The target was a YdhG-like domain-containing protein from Actinomycetes: MPQKKTDATATALAKIAEWKDPYREIGERIHRVILDAVPELAPKMYYGAPGYAIGGQPPVLIFFRLDDDTFSLGLTEKAHHEVEEGSPHRLMQAAWVLTGIDDATEARIAEIVRRAVR

The starting binder was a nanobody, numbered here sequentially rather than by an antibody scheme: EVQLVESGGGLVQPGGSLRLSCAASGGTLVSSDNGWFRQAPGKEREFVAAIFAKKGSIAYADSVKGRFTISADNSKNTAYLQMNSLKPEDTAVYYCAKLDDDDLVDWGQGTLVTVSS

The two are predicted to dock like this:
């Protein structure tokens, strides 16, 4: 049988490249932050958006997407979810909207990603 | 399974031009999302340009905007990359790719572009 090559990295990079600035830069930076934070993650497309999974194999744990100028980072239900220490409520944060990217934001994303894969 | 064959690479002086071709057989290329990637020695493969045929849009890496133009000829099932104002940092093996919304990519074998005095 003919074989296609599994290479969601190419598809994810092309998807990010389609986005207008500043969202292209945000996507490129987050893509690198995710892979640097947890080297076992690899791209796996998630409903047409860049997603990330252990070994590039389902389930997808982390994704980001651009919808109508809203850039969001999300965790799927298969990720590890934690209740914030000392929280008075029963919510676990699983989505963030971003307006830009800087070193502090990258550091926070790396922490989110490391926790998500535990 | 589509087969992709790149051609048009070679040695060119800085400031020169080359046109790369990606001929497809055994399936369609130009009605699908398709693009070009490149890999310089010792570096990771990087995105160069793509046509998102379903949306009707085109994207370029910042390093090539204004110098490179991606296009396609439906009658020949062939995609092209026109490379103008070439620089030594454009030296790489250039790969054609058929892209879609899933994780699978069809790759060509690559064509070498060397930009040197």
């Amino acid at each position: 049988m003919p074989q296609k090559k599994t290479d969601a990295t190419a598809t994810a990079l092309a998807k990010i490249a389609e986005w207008k600035d500043p969202y292209r830069e945000i996507g490129e930076r987050i893509h690198r932050v995710i892979l640097d934070a947890v080297p076992e993650l690899a791209p796996k497309m998630y409903y047409g958006a860049p997603g990330y999974a252990i070994g590039g194999q389902p389930p997808v744990l982390i994704f980001f997407r651009l919808d109508d100028d809203t850039f969001s980072l999300g965790l799927t239900e298969k990720a590890h979810h934690e209740v914030e220490e000392g929280s008075p409520h029963r919510l676990m944060q699983a989505a963030w909207v971003l307006t830009g990217i800087d070193d502090a934001t990258e550091a926070r994303i790396a922490e989110i990603v490391r926790r998500a894969v535990r | 399974e589509v087969q992709l064959v790149e051609s048009g690479g070679g040695l060119v002086q800085p400031g020169g031009s080359l046109r790369l071709s990606c001929a497809a057989s055994g399936g369609t290329l130009v009605s699908s999302d398709n693009g070009w990637f490149r890999q310089a020695p010792g570096k990771e493969r990087e995105f160069v340009a793509a046509i998102f045929a379903k949306k009707g849009s085109i994207a370029y890496a910042d390093s090539v905007k204004g110098r490179f133009t991606i296009s396609a000829d439906n009658s020949k099932n062939t995609a092209y990359l026109q490379m103008n104002s070439l620089k030594p940092e454009d030296t790489a093996v250039y790969y054609c790719a058929k892209l879609d919304d899933d994780d699978l990519v069809d790759w060509g074998q690559g064509t070498l572009v060397t930009v040197s005095s």

The site followed the target's N-terminal helix, where Ala10, Ala14 and Ala17 formed a nonpolar face between Asp7 and Glu18, with Lys44 and Met45 on a nearby strand. The binder covered it with CDR2, CDR3 and several framework residues. All structures and effects on binding were computed, not measured.

## Candidate 1: positions 54 and 103

Lysine 54 to serine in CDR2 came with aspartate 103 to glutamate in CDR3. Lys54 had no persistent contact. Asp103 lay against target Ala8, formed a salt bridge with Lys44 and hydrogen-bonded to the backbones of Asp7 and Met45.

Due to these mutations, the predicted interaction was reinforced, and this candidate became the incumbent. Ser54 remained unengaged, while Glu103 kept the old contacts and added packing on target Met45. Its extra methylene may have improved the reach, though neither mutation was tested alone.

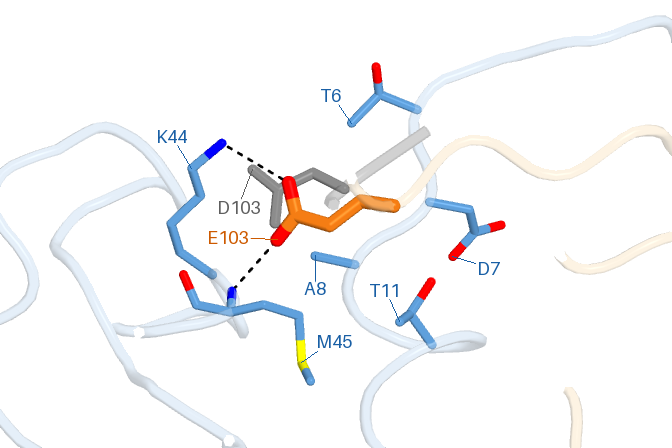
Aspartate 103 to glutamate, with the old side chain gray, the new one orange and target residues, including Lys44 and Met45, blue. Here and below, any dashes link polar atoms that lie close in one sampled model; the text goes by what most predictions agree on, which may be fewer bonds.

## Candidate 2: positions 103 and 105

Glutamate 103 to aspartate, beside target Lys44 and Met45, accompanied valine 105 to alanine. Val105 had rested on target Asp7 and paired with the backbone of Lys5.

The pair greatly weakened predicted affinity and was dropped. Asp103 kept its salt bridge but lost packing on target Ala8 and Met45, and Ala105 only grazed the surface. Shortening both side chains probably loosened CDR3.

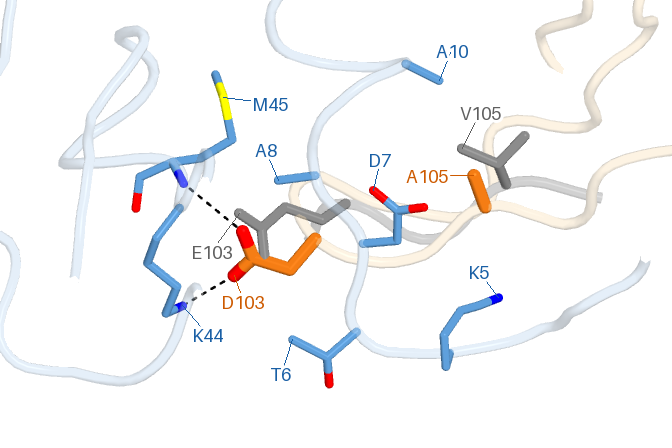
Glutamate 103 to aspartate and valine 105 to alanine, near target Lys5, Asp7 and Lys44.

## Candidate 3: position 103

Glutamate 103 to methionine changed the residue bonded to target Lys44 and Met45.

With methionine, the binder was predicted to grip far worse than the incumbent. Only the residue's backbone hydrogen bond to target Asp7 survived. Methionine has similar reach, so the missing carboxylate was the likely cause.

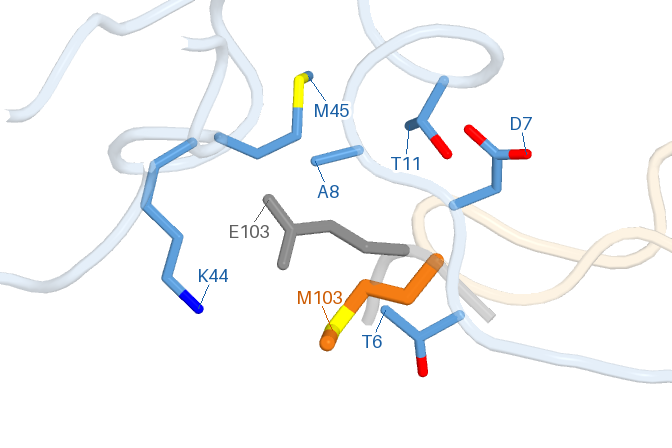
Glutamate 103 to methionine, near target Asp7, Lys44 and Met45.

## Candidate 4: positions 57 and 100

Serine 57 to lysine in CDR2 joined aspartate 100 to asparagine in CDR3. In the incumbent, Ser57 had no stable partner, and Asp100 formed a salt bridge with target Lys4.

As a result of the pair, predicted affinity was gained, and both mutations were carried forward. Lys57 lay along target Glu18 and hydrogen-bonded to its backbone, while Asn100 scarcely reached Lys4. Binder Lys65 also paired with target Asp21. The new contacts may have outweighed the lost bridge, but the credit could not be divided.

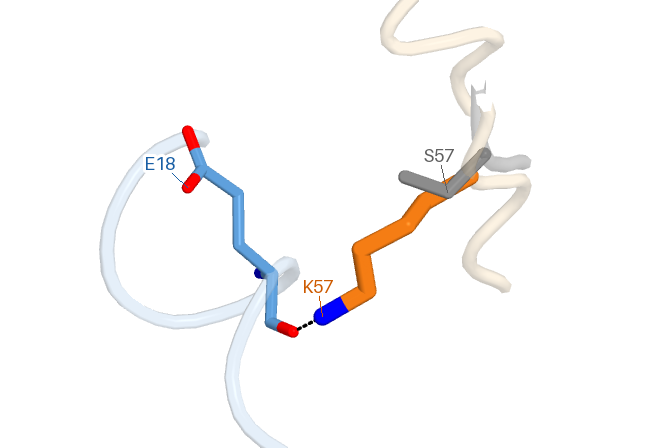
Serine 57 to lysine, beside target Glu18.

## Candidate 5: positions 103 and 106

Glutamate 103 to leucine and aspartate 106 to glycine replaced the salt-bridge partners of target Lys44 and Lys4, respectively.

Carrying both, the binder formed a far weaker predicted interaction than the incumbent did. It could not be placed reliably, so blaming the missing charges or a floppier loop would be conjecture.

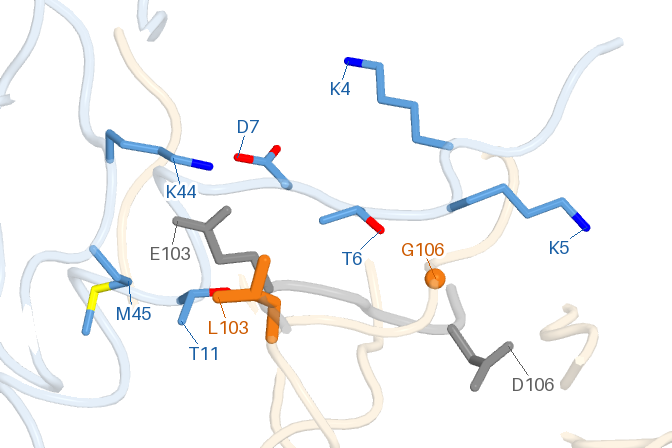
Glutamate 103 to leucine and aspartate 106 to glycine, near target Lys4 and Lys44.

## Candidate 6: position 104

Leucine 104 to lysine altered a CDR3 residue packed against target Lys4 and Thr6.

Predicted affinity improved, making this the incumbent. Lys104 itself only brushed target Asp7. However, binder Val105 gained a backbone hydrogen bond to Asp7 as Glu103 lost its own, and binder Trp107 settled against target Thr6. The benefit seemed indirect: releasing the leucine's contacts may have let the target's N-terminal segment sit better.

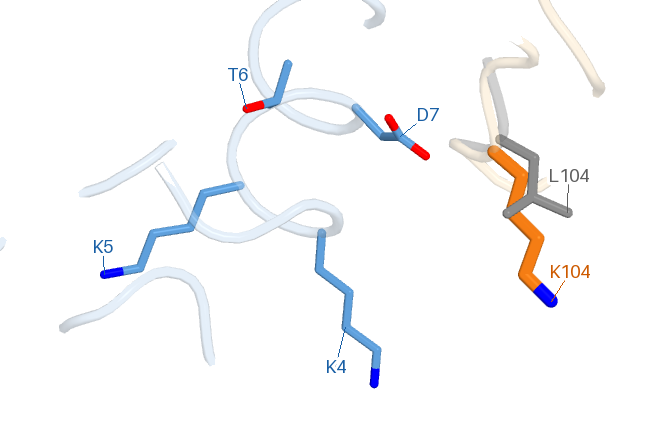
Leucine 104 to lysine, near target Lys4, Thr6 and Asp7.

## Candidate 7: positions 52 and 103

Phenylalanine 52 to valine came with glutamate 103 to histidine. Phe52, in CDR2, had covered target Ala14, Ala17 and Glu18, while Glu103 engaged Ala8, Thr11, Lys44 and Met45.

Due to these mutations, the modelled interaction was severely undermined, and neither was kept. Val52 reached only target Glu18, and His103 contacted Thr11 and Met45 without bridging to Lys44. Either loss could have mattered.

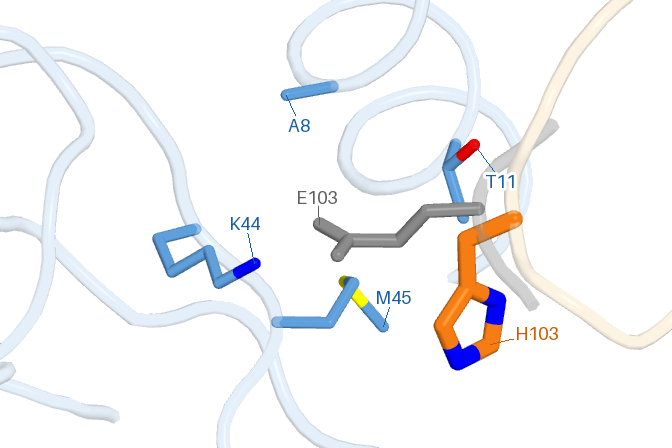
Glutamate 103 to histidine, near target Thr11, Lys44 and Met45.

## Candidate 8: positions 52 and 105

Phenylalanine 52 to alanine changed the ring over the target's helix, and valine 105 to lysine changed a residue resting on target Asp7.

Together they sharply weakened predicted affinity, and the incumbent stood. No dependable pose emerged, so contacts could not explain the decline.

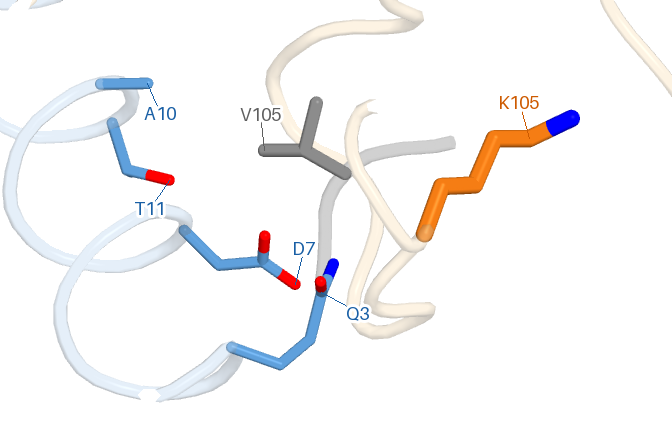
Valine 105 to lysine, laid onto the earlier design's pose near target Asp7 and Ala10.

## Candidate 9: positions 52 and 55

Phenylalanine 52 to methionine, over the target's alanines, accompanied lysine 55 to arginine. Lys55 had packed and formed a salt bridge with target Glu18, close to the like charge of Lys15.

With these mutations, the binder was expected to grip worse, and it was set aside. Met52 retained target Ala14 and Glu18 but missed Ala17; Arg55 kept the bridge without the packing. CDR2 probably fitted the helix less closely.

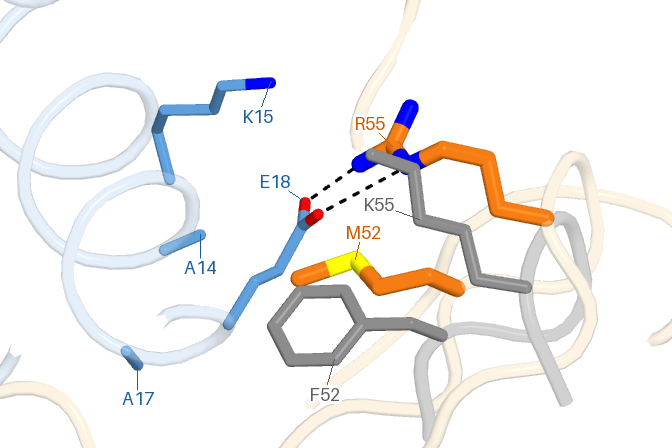
Phenylalanine 52 to methionine and lysine 55 to arginine, near target Ala14, Lys15, Ala17 and Glu18.

## Candidate 10: positions 52 and 99

Phenylalanine 52 to leucine was paired with leucine 99 to arginine in CDR3. Phe52 had sat against target Ala14, which Leu99 merely skimmed.

As a result, much predicted affinity was lost, and the incumbent remained. The pose was too uncertain to interpret, although a bulky charged group might sit poorly beside an alanine patch.

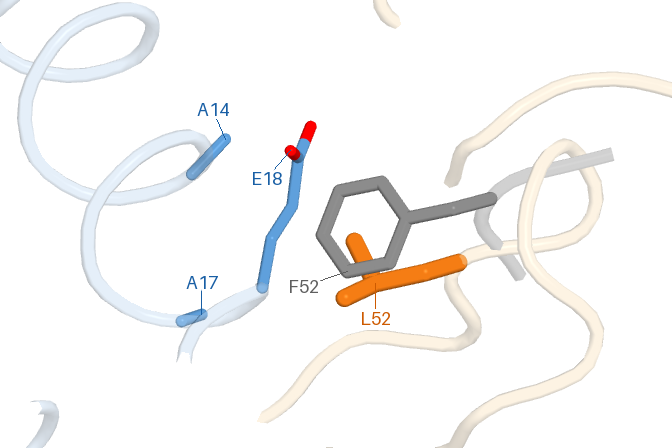
Phenylalanine 52 to leucine, near target Ala14, Ala17 and Glu18.

## Candidate 11: position 103

Glutamate 103 to valine put a short, branched side chain where the acid had met target Lys44 and Met45.

Carrying valine, the binder made a weaker computed interaction than the incumbent. Val103 had only glancing contact with target Asp7 and Thr11, and binder Phe47 came off target Ala14. Valine apparently lacked both the reach and the charge to engage the strand.

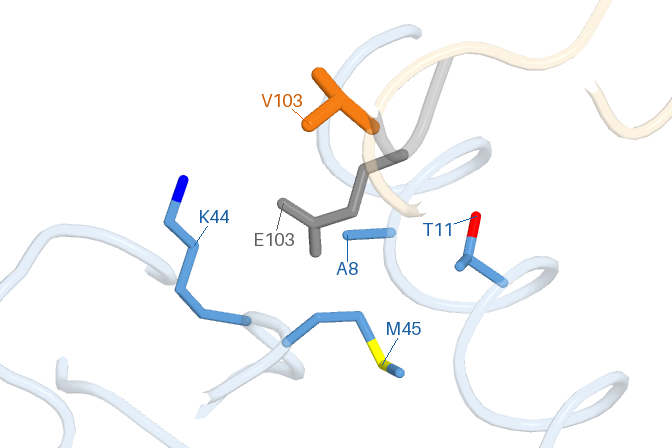
Glutamate 103 to valine, near target Thr11, Lys44 and Met45.

## Candidate 12: positions 59 and 103

Alanine 59 to methionine changed a CDR2 contact with target Ala17, and glutamate 103 to isoleucine changed the partner of target Lys44.

Predicted affinity was badly compromised, and both were discarded. Met59 still touched target Ala17, but Ile103 hardly met the target at all. The resemblance to valine pointed toward position 103, without clearing Met59.

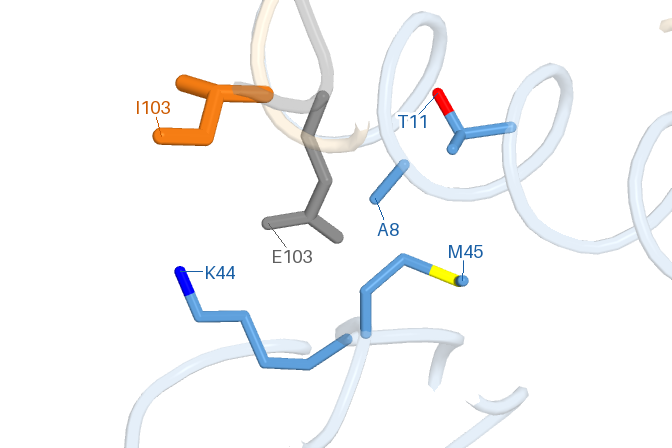
Glutamate 103 to isoleucine, near target Ala8, Lys44 and Met45.

## Candidate 13: position 103

Glutamate 103 to tyrosine introduced a ring at the contact with target Ala8, Thr11, Lys44 and Met45.

Due to this mutation, the predicted interaction was greatly undermined, leaving the incumbent in place. Tyr103 lay against target Thr11 and Met45 and made backbone hydrogen bonds, but lost the Lys44 bridge and the hydrogen bond to Met45. Bulk seemed no substitute for the carboxylate.

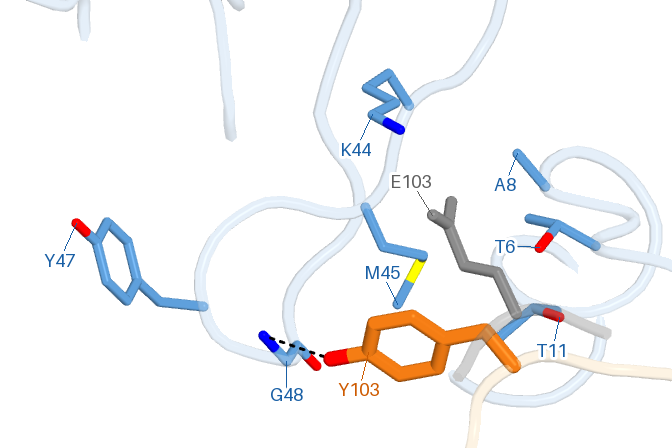
Glutamate 103 to tyrosine, near target Thr11, Lys44, Met45 and Tyr47.

## Candidate 14: position 52

Phenylalanine 52 to serine exchanged the ring on target Ala14, Ala17 and Glu18 for a small polar group.

This alone greatly weakened computed affinity and was not kept. Ser52 only grazed target Glu18, suggesting that covering the alanine methyl groups was a substantial part of the interaction.

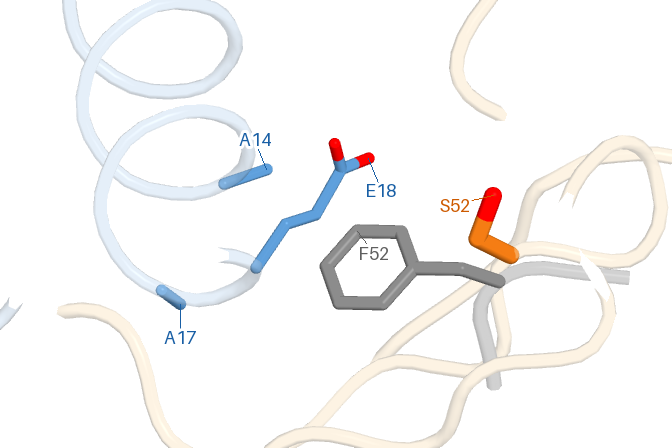
Phenylalanine 52 to serine, near target Ala14, Ala17 and Glu18.

## Candidate 15: positions 99 and 103

Leucine 99 to phenylalanine enlarged a residue just reaching target Ala14, while glutamate 103 to leucine replaced the acid at target Lys44.

With both, the binder was predicted to grip worse, and the incumbent held. Phe99 packed against target Ala10 and Ala14, and binder Phe37 reached target Leu13, but Leu103 kept only packing on Met45. The added nonpolar contact probably failed to repay the lost polar bonds.

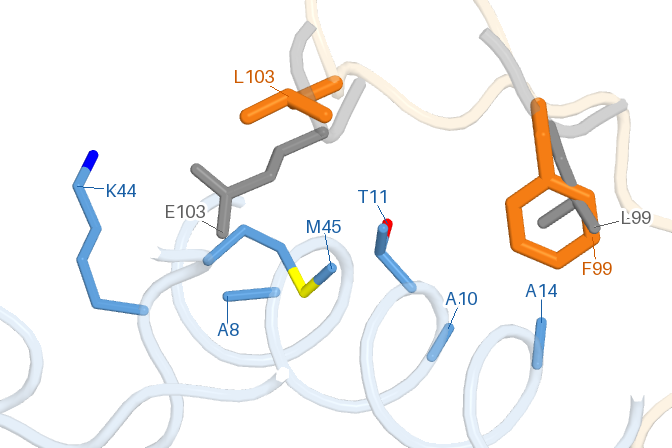
Glutamate 103 to leucine and leucine 99 to phenylalanine, near target Ala10, Ala14, Lys44 and Met45.

## Candidate 16: position 52

Phenylalanine 52 to glutamine placed a flexible amide where the ring had spanned target Ala14, Ala17 and Glu18.

As a result, predicted affinity fell far below the incumbent's. Gln52 still leaned on target Glu18 but missed both alanines, presumably because their methyl groups offered an amide little.

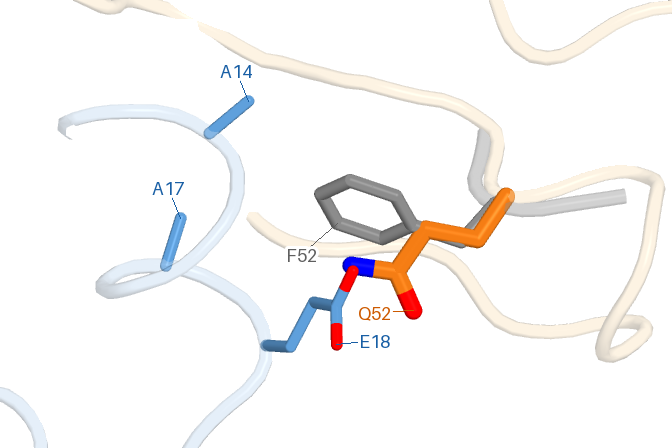
Phenylalanine 52 to glutamine, near target Ala14, Ala17 and Glu18.

## Candidate 17: positions 52 and 99

Phenylalanine 52 to glutamate and leucine 99 to alanine changed two neighbours of target Ala14, one in full contact and one marginal.

Carrying them, the binder formed a much weaker modelled interaction than the incumbent, with no trustworthy pose. Lost nonpolar surface and repulsion from target Glu18 were plausible but unconfirmed causes.

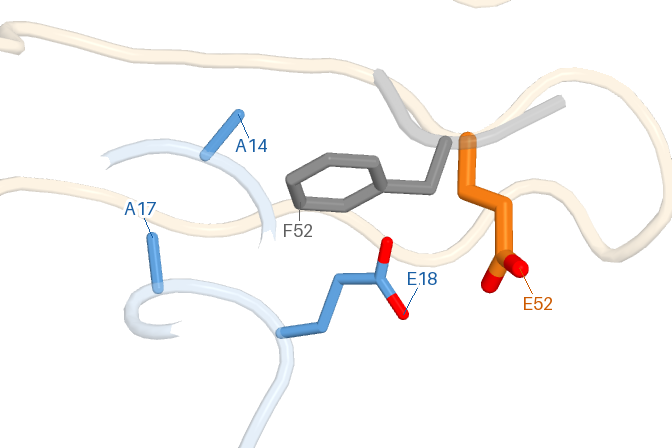
Phenylalanine 52 to glutamate, laid onto the earlier design's pose near target Ala14, Ala17 and Glu18.

## Candidate 18: position 104

Lysine 104 to isoleucine replaced a residue that lightly touched target Asp7.

Predicted affinity was compromised, so lysine stayed. Ile104 packed against target Lys4 and Thr6, as leucine had. Binder Glu103 regained its backbone bond to target Asp7, Val105 lost its own, and Trp107 left target Thr6. This reversal supported the idea that a hydrophobic residue here promoted a less favorable arrangement.

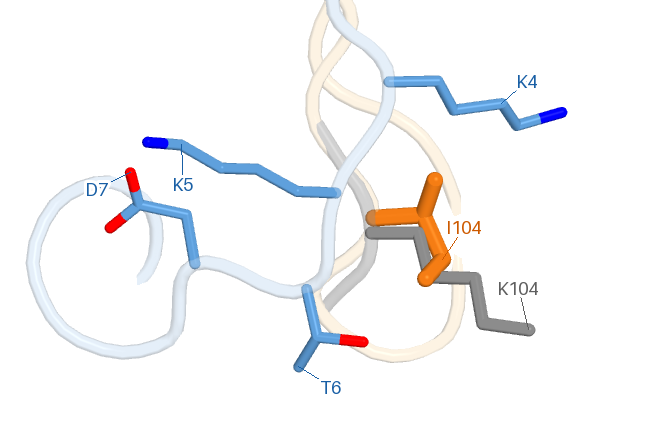
Lysine 104 to isoleucine, near target Lys4, Thr6 and Asp7.

## The resulting design

Candidate 6 was the best overall: EVQLVESGGGLVQPGGSLRLSCAASGGTLVSSDNGWFRQAPGKEREFVAAIFASKGKIAYADSVKGRFTISADNSKNTAYLQMNSLKPEDTAVYYCAKLNDDEKVDWGQGTLVTVSS

It carried lysine 54 to serine, serine 57 to lysine, aspartate 100 to asparagine, aspartate 103 to glutamate and leucine 104 to lysine. Its interface was confidently modelled, and it was predicted to bind far better than the starting nanobody.

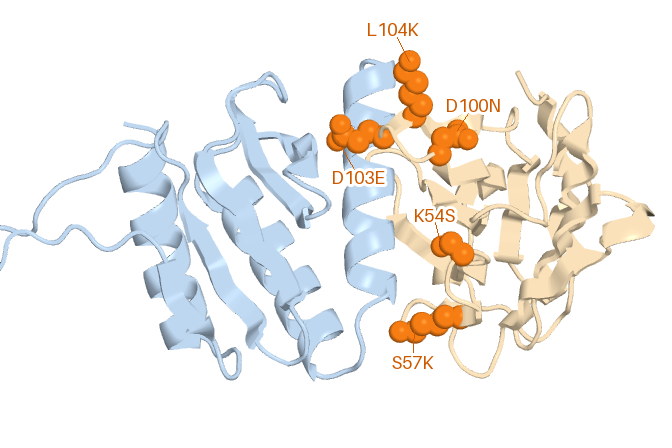
The final complex, with the target pale blue, the binder pale orange and side chains that differ from the start as orange spheres.

The predictions favored two anchors on the binder. One was a large nonpolar ring at position 52, with phenylalanine covering target Ala14, Ala17 and Glu18. The other was an acid at 103, probably best as glutamate, reaching target Lys44 and the Met45 backbone. Around them, binder Phe37, Phe47, Ala59 and Trp107 covered the helix's alanines, Val105 met target Asp7, and Lys55 and Asp62 paired with target Glu18 and Arg24, respectively.

At binder position 104, the predictions preferred lysine to leucine or isoleucine, even though it touched the target less. They argued most consistently against smaller or polar replacements for Phe52, and against giving up the negative charge at 103, even for a side chain that still packed against the target.